# An antibody Fv against an HPr family phosphocarrier protein

The surface covered by this antibody consisted mainly of two helical stretches, which mix leucines and alanines with charged side chains, bordered by a strand and the C-terminal tail. It belongs to an HPr family phosphocarrier protein from a Planctomycetota bacterium, and the sequence used may be one domain of that protein.

Target sequence: MSEAKATRRVTVANHTGLHIRPISLLAKLASQFRARIEVVKDRQRANAKSVLELLSLGGQPGEEFLLEAEGEDAEAAVEALARLFAQGFHEDEAQTAH

Starting Fv: VH: EVQLVESGGGLVQPGGSLRLSCAASGFTFTVYTMHWVRQAPGKGLEWVASILPVLDLTSYADSVKGRFTISADTSKNTAYLQMNSLRAEDTAVYYCARIGYLRGSSGIVQVVVYWGQGTLVTVSS VL: DIQMTQSPSSLSASVGDRVTITCRASQSDEFSDFAWYQQKPGKAPKLLIYSATTLQSGVPSRFSGSRSGTDFTLTISSLQPEDFATYYCQQLDAYPRLTFGQGTKVELK

Computed backbone of the complex, before any changes:
């Protein structure tokens, strides 16, 4: 149970890319899960709970990453984060000011 | 055990306001999308609004945009539906509902699993 | 927007009958999922099937679901007296919107 692993391929779907606001949302959501979670591209890895590491990774519109999680809630964490990616971090809609 | 308990329904005149509450227990409130779904007498189910509490991300059906506001108080594990400018067509039983993270055929999916008992809102002169 | 067309709107059947209810979705994507709910009068809906074919825990094996493209089917292999209810199909959109079919009322003949 505590050794559960999950992975999911995700894409930066919003037009403005993985800047400070999407990164902050991602880190906030990831921090609610107990699993260790990383955002991976090529040989780079960023802790999904760390704004600083995510900023260093970056992300352009259309860029793909791999979510990797390990822990009891790894699968739920990956699903929630993947959905946030798929929804474009809620940036391309008239919900809030950009 | 997951429990959802709605309250705040009642009789109100057109143009009036009500606030519904959904008290939640038995789970980590902040990471589960909560929905309000209503059912007019003798009619089918109609989605009204959703919130993901940790991000305060909300969404609304077109029929209620500008009149209804969904919110959550994470310190009280409670979701709310503020209903303003009520109309006769808003008469319904209002359910709060929570997703579950379930294993589907190709991985984990989000599915509405838990429902409260419902609270009746009647909008009538 | 996704629309769910459910048929028939009602049916009458006898205990032991095989009952089939269909639902057509206007579209589906990676995060879309299809679920079937049962609702008895005065009660909240109860999840029967999710991911189109996966039986929820505690649901009798006489219930089954199938999918062909955007056409979804709920089957009750041998109708029981407790199966009188209204059945709803539901698509979970990648956006948090839920879309329900209009319902199928199953009545004992």
């Amino acid at each position: 149970m505590s050794e559960a692993k999950a992975t999911r391929r995700v894409t930066v779907a919003n037009h403005t890319g993985l800047h400070i606001r999407p990164i902050s949302l991602l880190a906030k959501l990831a921090s609610q899960f107990r699993a260790r979670i990383e955002v991976v591209k090529d040989r780079q890895r960023a802790n999904a709970k760390s704004v600083l590491e995510l900023l260093s990774l970056g992300g352009q519109p259309g860029e793909e990453f791999l979510l990797e999680a390990e822990g009891e809630d790894a699968e739920a964490a990956v699903e929630a984060l993947a959905r946030l990616f798929a929804q474009g971090f809620h940036e391309d809609e008239a919900q809030t000011a950009h | 055990e997951v429990q959802l308990v709605e309250s705040g329904g009642g009789l109100v005149q057109p143009g009036g306001s009500l606030r519904l509450s959904c008290a939640a227990s038995g789970f980590t409130f902040t990471v589960y999308t909560m929905h309000w779904v209503r059912q007019a007498p003798g009619k089918g189910l109609e989605w009204v609004a959703s919130i993901l509490p940790v991000l305060d991300l909300t969404s609304y059906a077109d029929s209620v945009k500008g009149r209804f506001t969904i919110s959550a108080d994470t310190s009280k594990n409670t979701a709310y539906l503020q209903m303003n400018s009520l109309r006769a067509e808003d008469t319904a039983v209002y359910y709060c509902a929570r997703i579950g993270y379930l294993r589907g055929s190709s991985g984990i999916v989000q599915v509405v699993v838990y429902w409260g008992q419902g609270t009746l809102v009647t909008v009538s002169s | 927007d996704i629309q769910m067309t459910q048929s028939p709107s009602s049916l009458s059947a006898s205990v032991g009958d095989r009952v089939t209810i269909t639902c057509r979705a206007s579209q589906s994507d990676e995060f879309s999922d299809f679920a079937w709910y049962q609702q008895k009068p005065g009660k909240a809906p109860k999840l029967l099937i999710y991911s189109a074919t996966t039986l929820q825990s505690g649901v009798p094996s006489r219930f089954s679901g199938s999918r062909s493209g955007t056409d979804f089917t709920l089957t009750i292999s041998s109708l029981q007296p407790e199966d009188f209810a209204t059945y709803y199909c539901q698509q979970l959109d990648a956006y948090p919107r839920l879309t329900f079919g209009q319902g199928t009322k199953v009545e004992l003949k």

Heavy-chain residues carry the prefix H:, light-chain residues L:, and target residues no prefix. Numbering runs sequentially along each chain and follows no antibody scheme. All structures and effects described here were predicted by computation, and none was measured.

At the start, CDR-H1 and CDR-H2 covered the helix from Leu25 to Gln32 and reached Phe33, Leu84 and His90. CDR-H3 lay along the other helix from Glu75 to Arg83, while CDR-L1 bridged that helix and Arg8 on the strand. Each candidate was made from, and compared with, the baseline, meaning the best design up to that point.

## 1. H:L55Y + L:F31Y

H:L55Y + L:F31Y was predicted to be strongly deleterious. H:Leu55 had nestled among Leu25, Lys28, Leu29 and Leu84, and L:Phe31 against Arg8, Ala82, Arg83 and Ala86. The candidate could not be placed reliably on the target. Either tyrosine may have brought too much bulk or polarity to its site, but the pair did not reveal which.

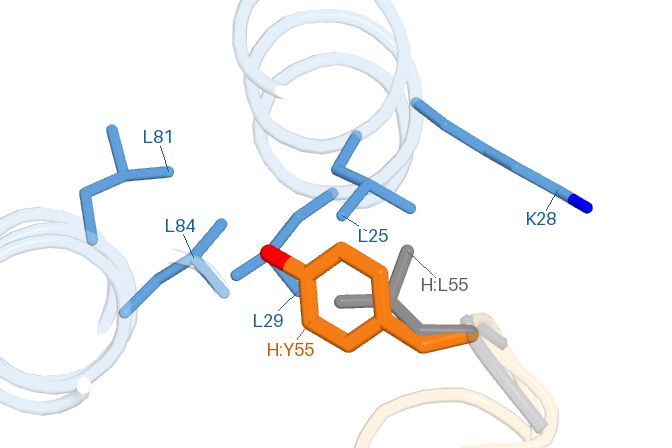
H:L55Y overlaid on the baseline pose near Leu25, Lys28, Leu29 and Leu84, with the old side chain gray, the new one orange and target residues blue. Throughout, dashed lines are the polar contacts of just the one model drawn; the text goes by what most predictions agree on, which may be fewer bonds.

## 2. L:F31W

With L:F31W alone, the modelled interaction got much weaker. The original phenyl ring had rested between two alanines and two arginines, whose long side chains can shelter an aromatic face. Tryptophan gave no dependable binding position, which suggested that the site lacked room for a double ring.

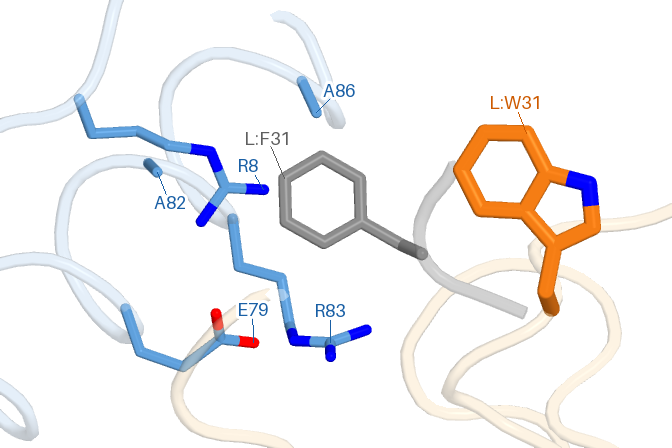
L:F31W overlaid on the baseline pose beside Arg8, Ala82, Arg83 and Ala86.

## 3. H:Y101D

H:Y101D was predicted to weaken binding sharply. In CDR-H3, H:Tyr101 had covered Ala76, Glu79 and Ala80, and with aspartate the arrangement of the complex became uncertain. The substitution probably both uncovered the alanines and set a negative charge next to Glu79.

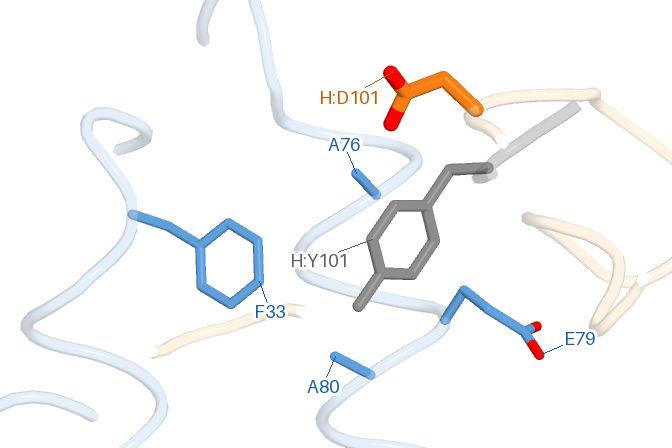
H:Y101D overlaid on the baseline pose near Phe33, Ala76, Glu79 and Ala80.

## 4. H:L57P

The predicted effect of H:L57P was neutral. Proline lay against His90 as leucine had, so a compact nonpolar side chain seemed sufficient at this CDR-H2 position. With no gain, the starting design remained the baseline.

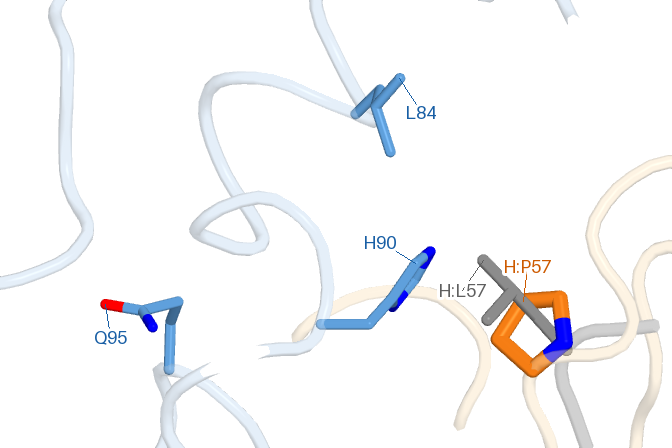
H:L57P with Leu84, His90 and Gln95.

## 5. H:L55E + H:Y101W

The candidate carrying H:L55E + H:Y101W was expected to be a far weaker binder. Its placement was too uncertain for new contacts to be read. Glutamate would put a charge among Leu25, Leu29 and Leu84, while tryptophan might crowd the helix at Ala76 and Ala80. Either could have caused the decline.

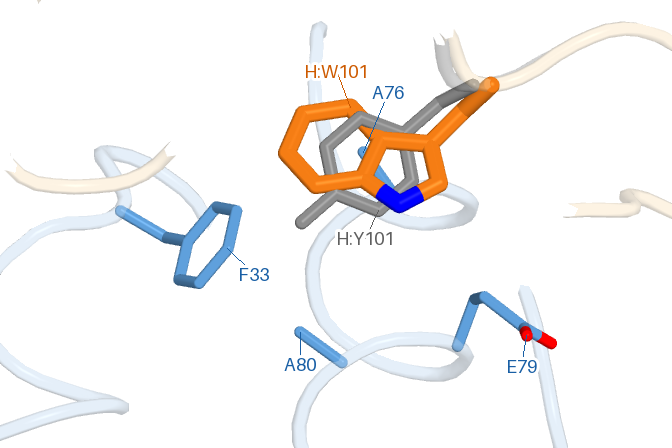
H:Y101W overlaid on the baseline pose beside Phe33, Ala76, Glu79 and Ala80.

## 6. H:L57F + H:Y101H

For H:L57F + H:Y101H, the predicted effect was strongly negative. No trustworthy complex emerged to replace the old contacts with His90 and with Ala76, Glu79 and Ala80. Phenylalanine is bulkier than leucine, and histidine is smaller and more polar than tyrosine, but their effects could not be separated.

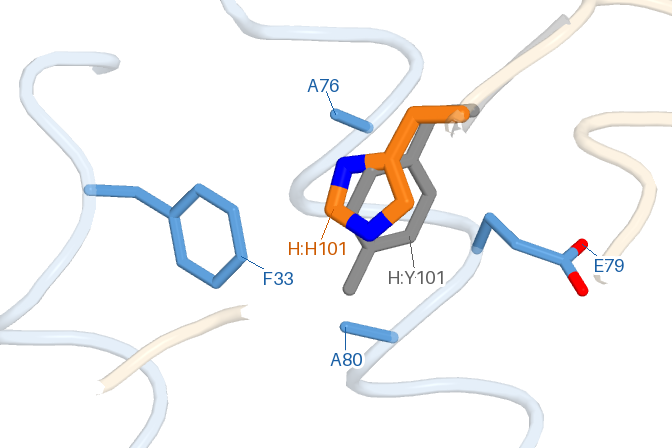
H:Y101H overlaid on the baseline pose among Phe33, Ala76, Glu79 and Ala80.

## 7. H:F29L + H:I99S

H:F29L + H:I99S was predicted to be beneficial, and the pair entered the baseline. Neither position, in CDR-H1 and CDR-H3 respectively, made steady contact with the target before or after, and the hydrogen bond from H:Thr30 to Gln32 was lost. The contacts therefore did not explain the gain. Smaller side chains may have let the loops settle differently, though neither substitution was tested alone.

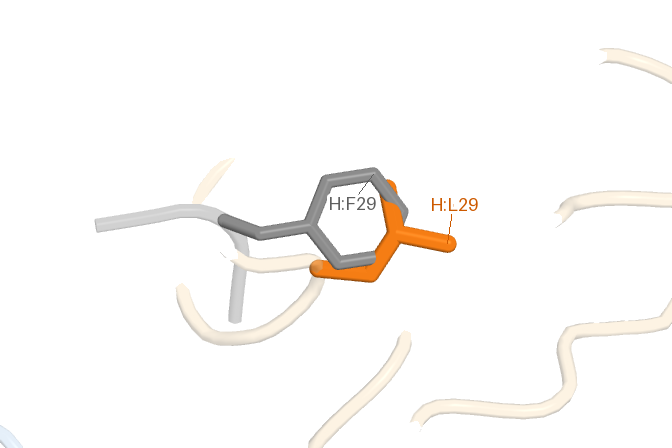
H:F29L, with no target residue close enough to be drawn.

## 8. H:L52N + H:I108P

H:L52N + H:I108P made the modelled interaction far weaker. H:Leu52 had only grazed Leu29, H:Ile108 had leaned on Glu75, and the candidate had no reliable position on the target. Asparagine adds polarity near a leucine, and proline restricts the backbone of CDR-H3, so both were plausible causes.

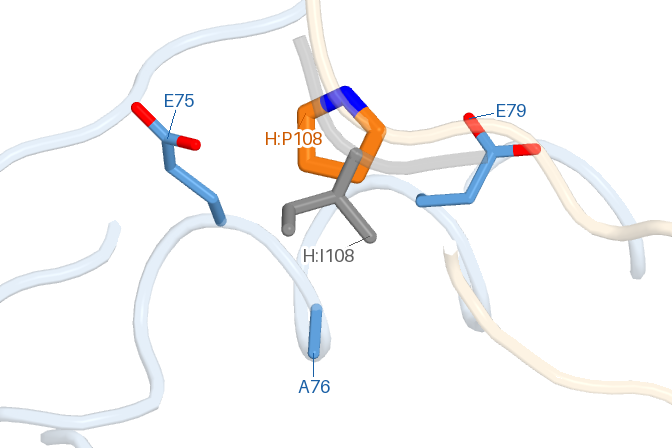
H:I108P with Glu75, Ala76 and Glu79.

## 9. H:L52I

H:L52I was predicted to be highly deleterious. The marginal contact of H:Leu52 with Leu29 hardly accounted for this, or for the uncertain placement that followed. Isoleucine matches leucine in size but branches closer to the backbone, so leucine's particular shape may have been supporting CDR-H2.

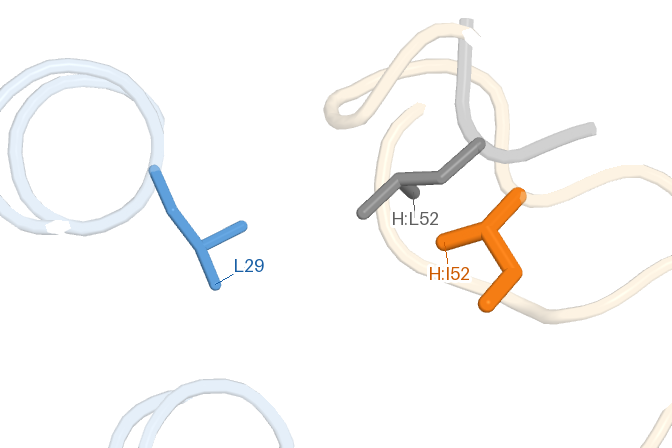
H:L52I beside Leu29.

## 10. H:L55D

H:L55D was expected to give a much weaker binder. Leucine had joined the hydrophobic cluster of Leu25, Leu29 and Leu84, whereas aspartate yielded no convincing complex. Burying a carboxylate is costly, and nearby Lys28 apparently could not compensate. This single substitution supported a preference for leucine that the tyrosine and glutamate pairs had only suggested.

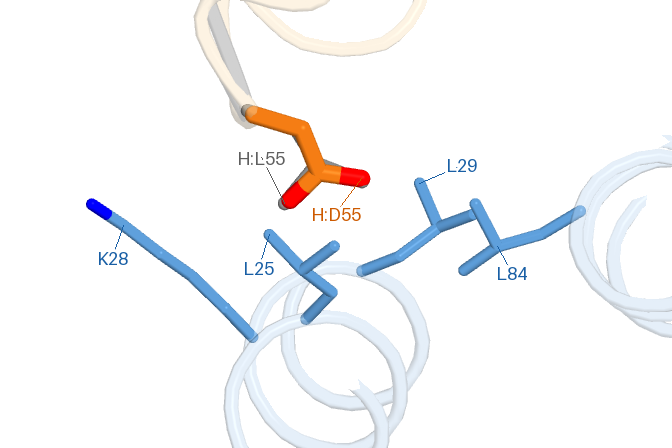
H:L55D overlaid on the baseline pose among Leu25, Lys28, Leu29 and Leu84.

## 11. H:L57Y

The predicted effect of H:L57Y was large and negative. Leucine's contact with His90 gave way to a poorly defined complex. Proline had been tolerated here and the phenylalanine-containing pair had not, so limited room for an aromatic ring was a reasonable inference.

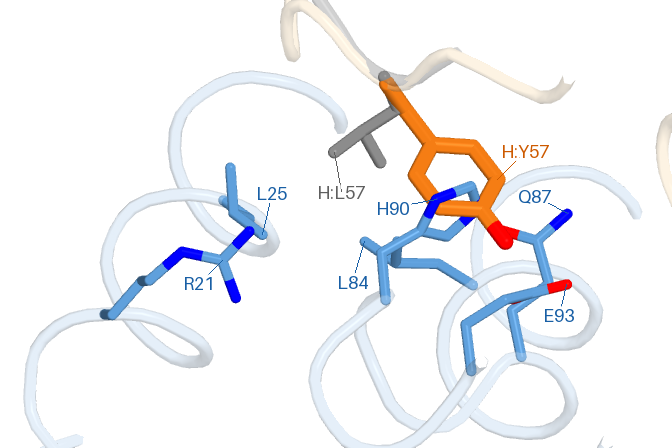
H:L57Y overlaid on the baseline pose near Arg21, Leu25, Leu84 and His90.

## 12. L:E30Y

L:E30Y was predicted to weaken binding greatly. L:Glu30 had formed a salt bridge with Arg8, which uncharged tyrosine cannot reproduce, and the candidate's position became doubtful. The charge pair probably helped anchor CDR-L1 to the strand.

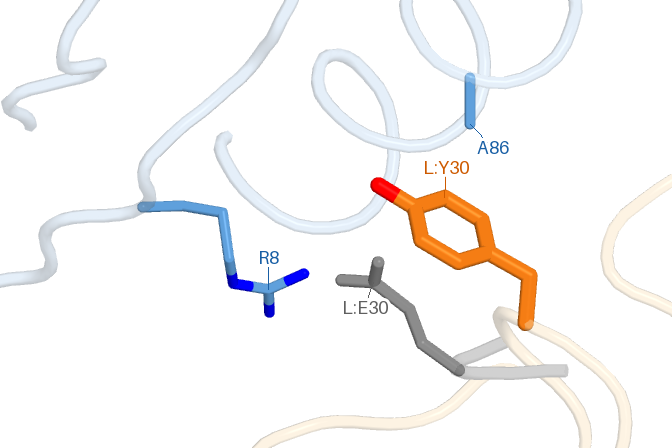
L:E30Y with Arg8 and Ala86.

## 13. L:A94Y

L:A94Y was predicted to strengthen binding and joined the baseline. In CDR-L3, alanine had offered a backbone hydrogen bond to Gln87. Tyrosine kept that bond and laid its side chain against Ala86 and Gln87, while neighbouring L:Tyr95 gained a backbone hydrogen bond to Gln87. The ring seemed to cover helix surface that alanine had been too small to reach.

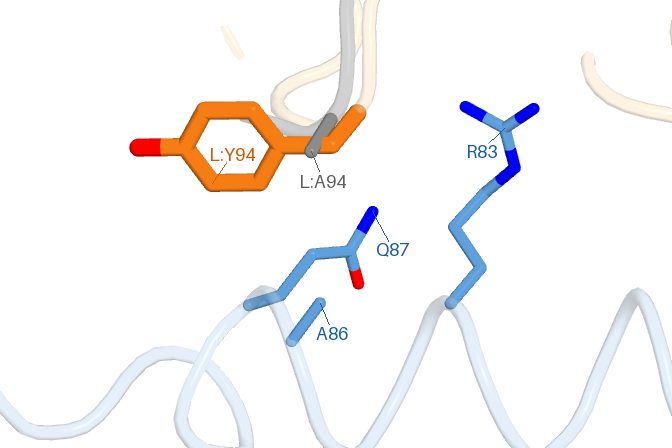
L:A94Y with Arg83, Ala86 and Gln87.

## 14. L:E30Y + L:F31M

Under L:E30Y + L:F31M, the modelled interaction became much weaker. The pair removed both the charge facing Arg8 and the ring lying against Ala82, Arg83 and Ala86, and no credible arrangement was found. Because L:E30Y had already been strongly deleterious in prediction, little could be concluded about methionine.

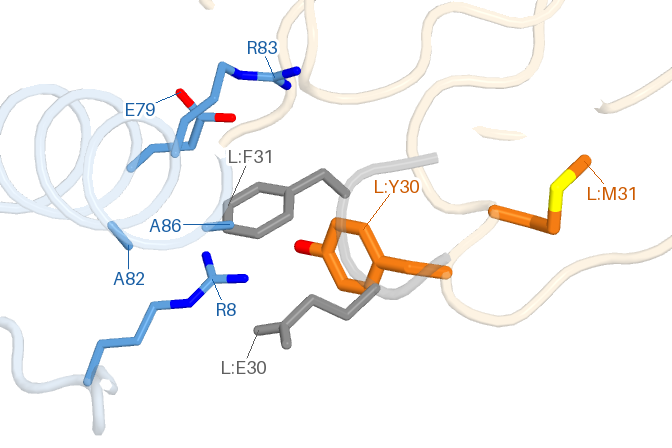
L:E30Y + L:F31M overlaid on the baseline pose near Arg8, Ala82, Arg83 and Ala86.

## 15. H:T58K

H:T58K was predicted to be neutral and was not carried forward. Threonine and lysine each only brushed His90. This CDR-H2 side chain probably faced enough solvent for extra length and charge to matter little.

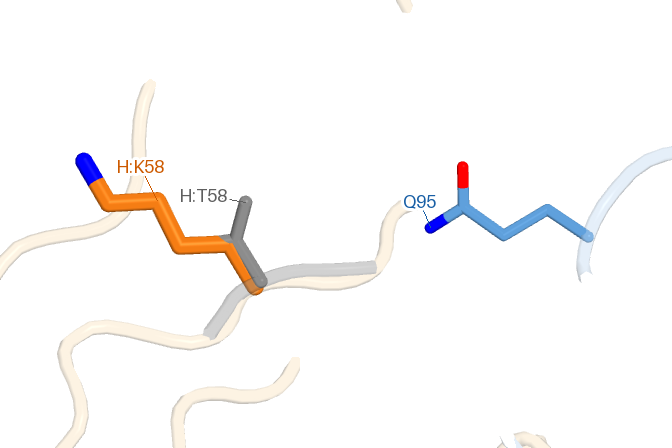
H:T58K near Gln95.

## 16. H:L57K

With H:L57K, the candidate was expected to be a far weaker binder. Leucine had rested against His90, but lysine left the complex without a well-supported position. Its length, or its charge in the vicinity of Arg21, may have been responsible. Together with the proline and tyrosine results, this pointed to a site suited to modest, nonpolar side chains.

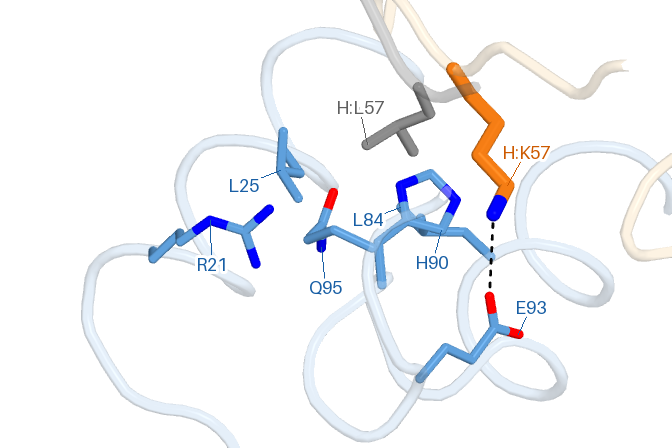
H:L57K with Arg21, Leu25, Leu84 and His90.

## 17. L:P96N

The predicted effect of L:P96N was positive, and this candidate became the baseline. Asparagine, like proline, made only glancing contact with Arg83 and Gln87. The change appeared next door, where L:Tyr95 lost its backbone hydrogen bond to Gln87 but settled against Gln87 and His90. Removing proline's constraint may have allowed CDR-L3 to adjust.

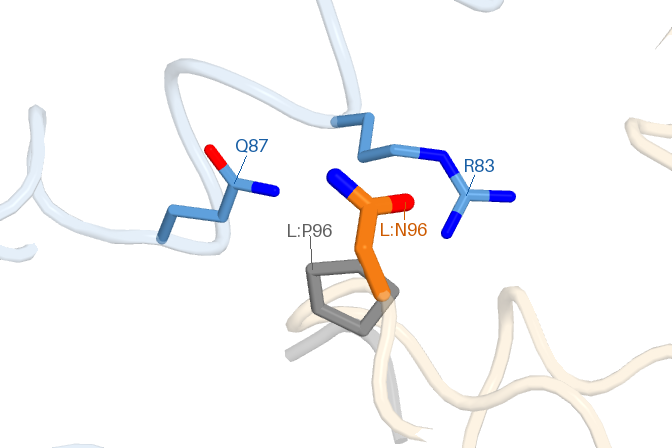
L:P96N with Arg83 and Gln87.

## 18. L:N96W

L:N96W left the modelled interaction about as strong as before, so asparagine stayed. Tryptophan turned the glancing contacts with Arg83 and Gln87 into close ones and reached His90, while L:Tyr94 gained a backbone hydrogen bond to Arg83. These additions brought no net benefit, perhaps because accommodating the ring had its own cost. That two such different residues fared alike was consistent with the earlier gain having come from removing proline.

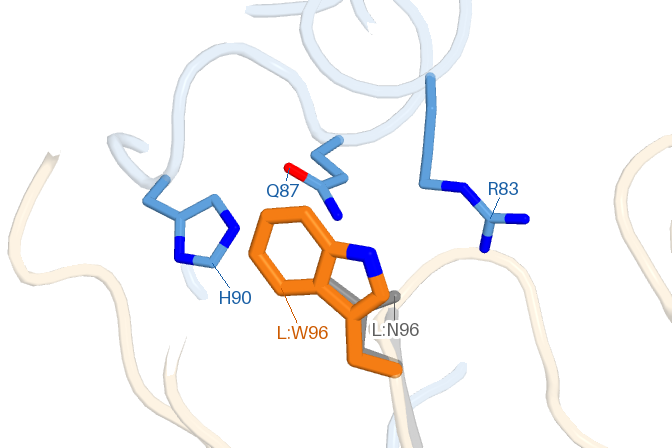
L:N96W with Arg83, Gln87 and His90.

## The resulting design and what the target wants

The best design was candidate 17, carrying H:F29L + H:I99S + L:A94Y + L:P96N. It was expected to be a far stronger binder than the starting Fv, and its interface was modelled with confidence.

Final Fv: VH: EVQLVESGGGLVQPGGSLRLSCAASGFTLTVYTMHWVRQAPGKGLEWVASILPVLDLTSYADSVKGRFTISADTSKNTAYLQMNSLRAEDTAVYYCARSGYLRGSSGIVQVVVYWGQGTLVTVSS VL: DIQMTQSPSSLSASVGDRVTITCRASQSDEFSDFAWYQQKPGKAPKLLIYSATTLQSGVPSRFSGSRSGTDFTLTISSLQPEDFATYYCQQLDYYNRLTFGQGTKVELK

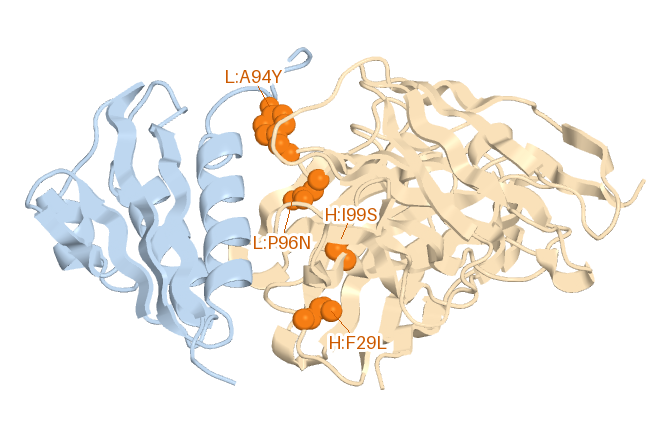
The final complex, with the target pale blue, the binder pale orange and the side chains that differ from the start as orange spheres.

On the heavy chain, the predictions favored leucine at H:55 for the Leu25, Leu29 and Leu84 cluster, tyrosine at H:101 over Ala76 and Ala80, and a modest nonpolar residue at H:57 against His90. They also favored keeping H:Leu52, despite its slight contact, and adopting H:Leu29 with H:Ser99 as a pair. H:Val31 and H:Val54 around Gln32, the salt bridge from H:Arg103 to Glu75 and the hydrogen bond from H:Gln110 to Glu79 also featured in the final interface, but these positions were never varied.

On the light chain, the predictions favored glutamate at L:30 opposite Arg8, phenylalanine at L:31 against Ala82, Arg83 and Ala86, and tyrosine at L:94 over Ala86 and Gln87. Asparagine at L:96 was preferred to proline, with tryptophan doing about as well. In the final model, CDR-L3 also reached the target's tail, with hydrogen bonds from L:Tyr95 to His90 and from L:Tyr94 and L:Arg97 to the backbone of Gln95.

The predictions argued against aspartate at H:55 or H:101, tyrosine or lysine at H:57, isoleucine at H:52, tryptophan at L:31 and loss of the charge at L:30. Overall, they favored preserving the existing hydrophobic fits and salt bridges while extending CDR-L3 contact around Ala86, Gln87 and His90.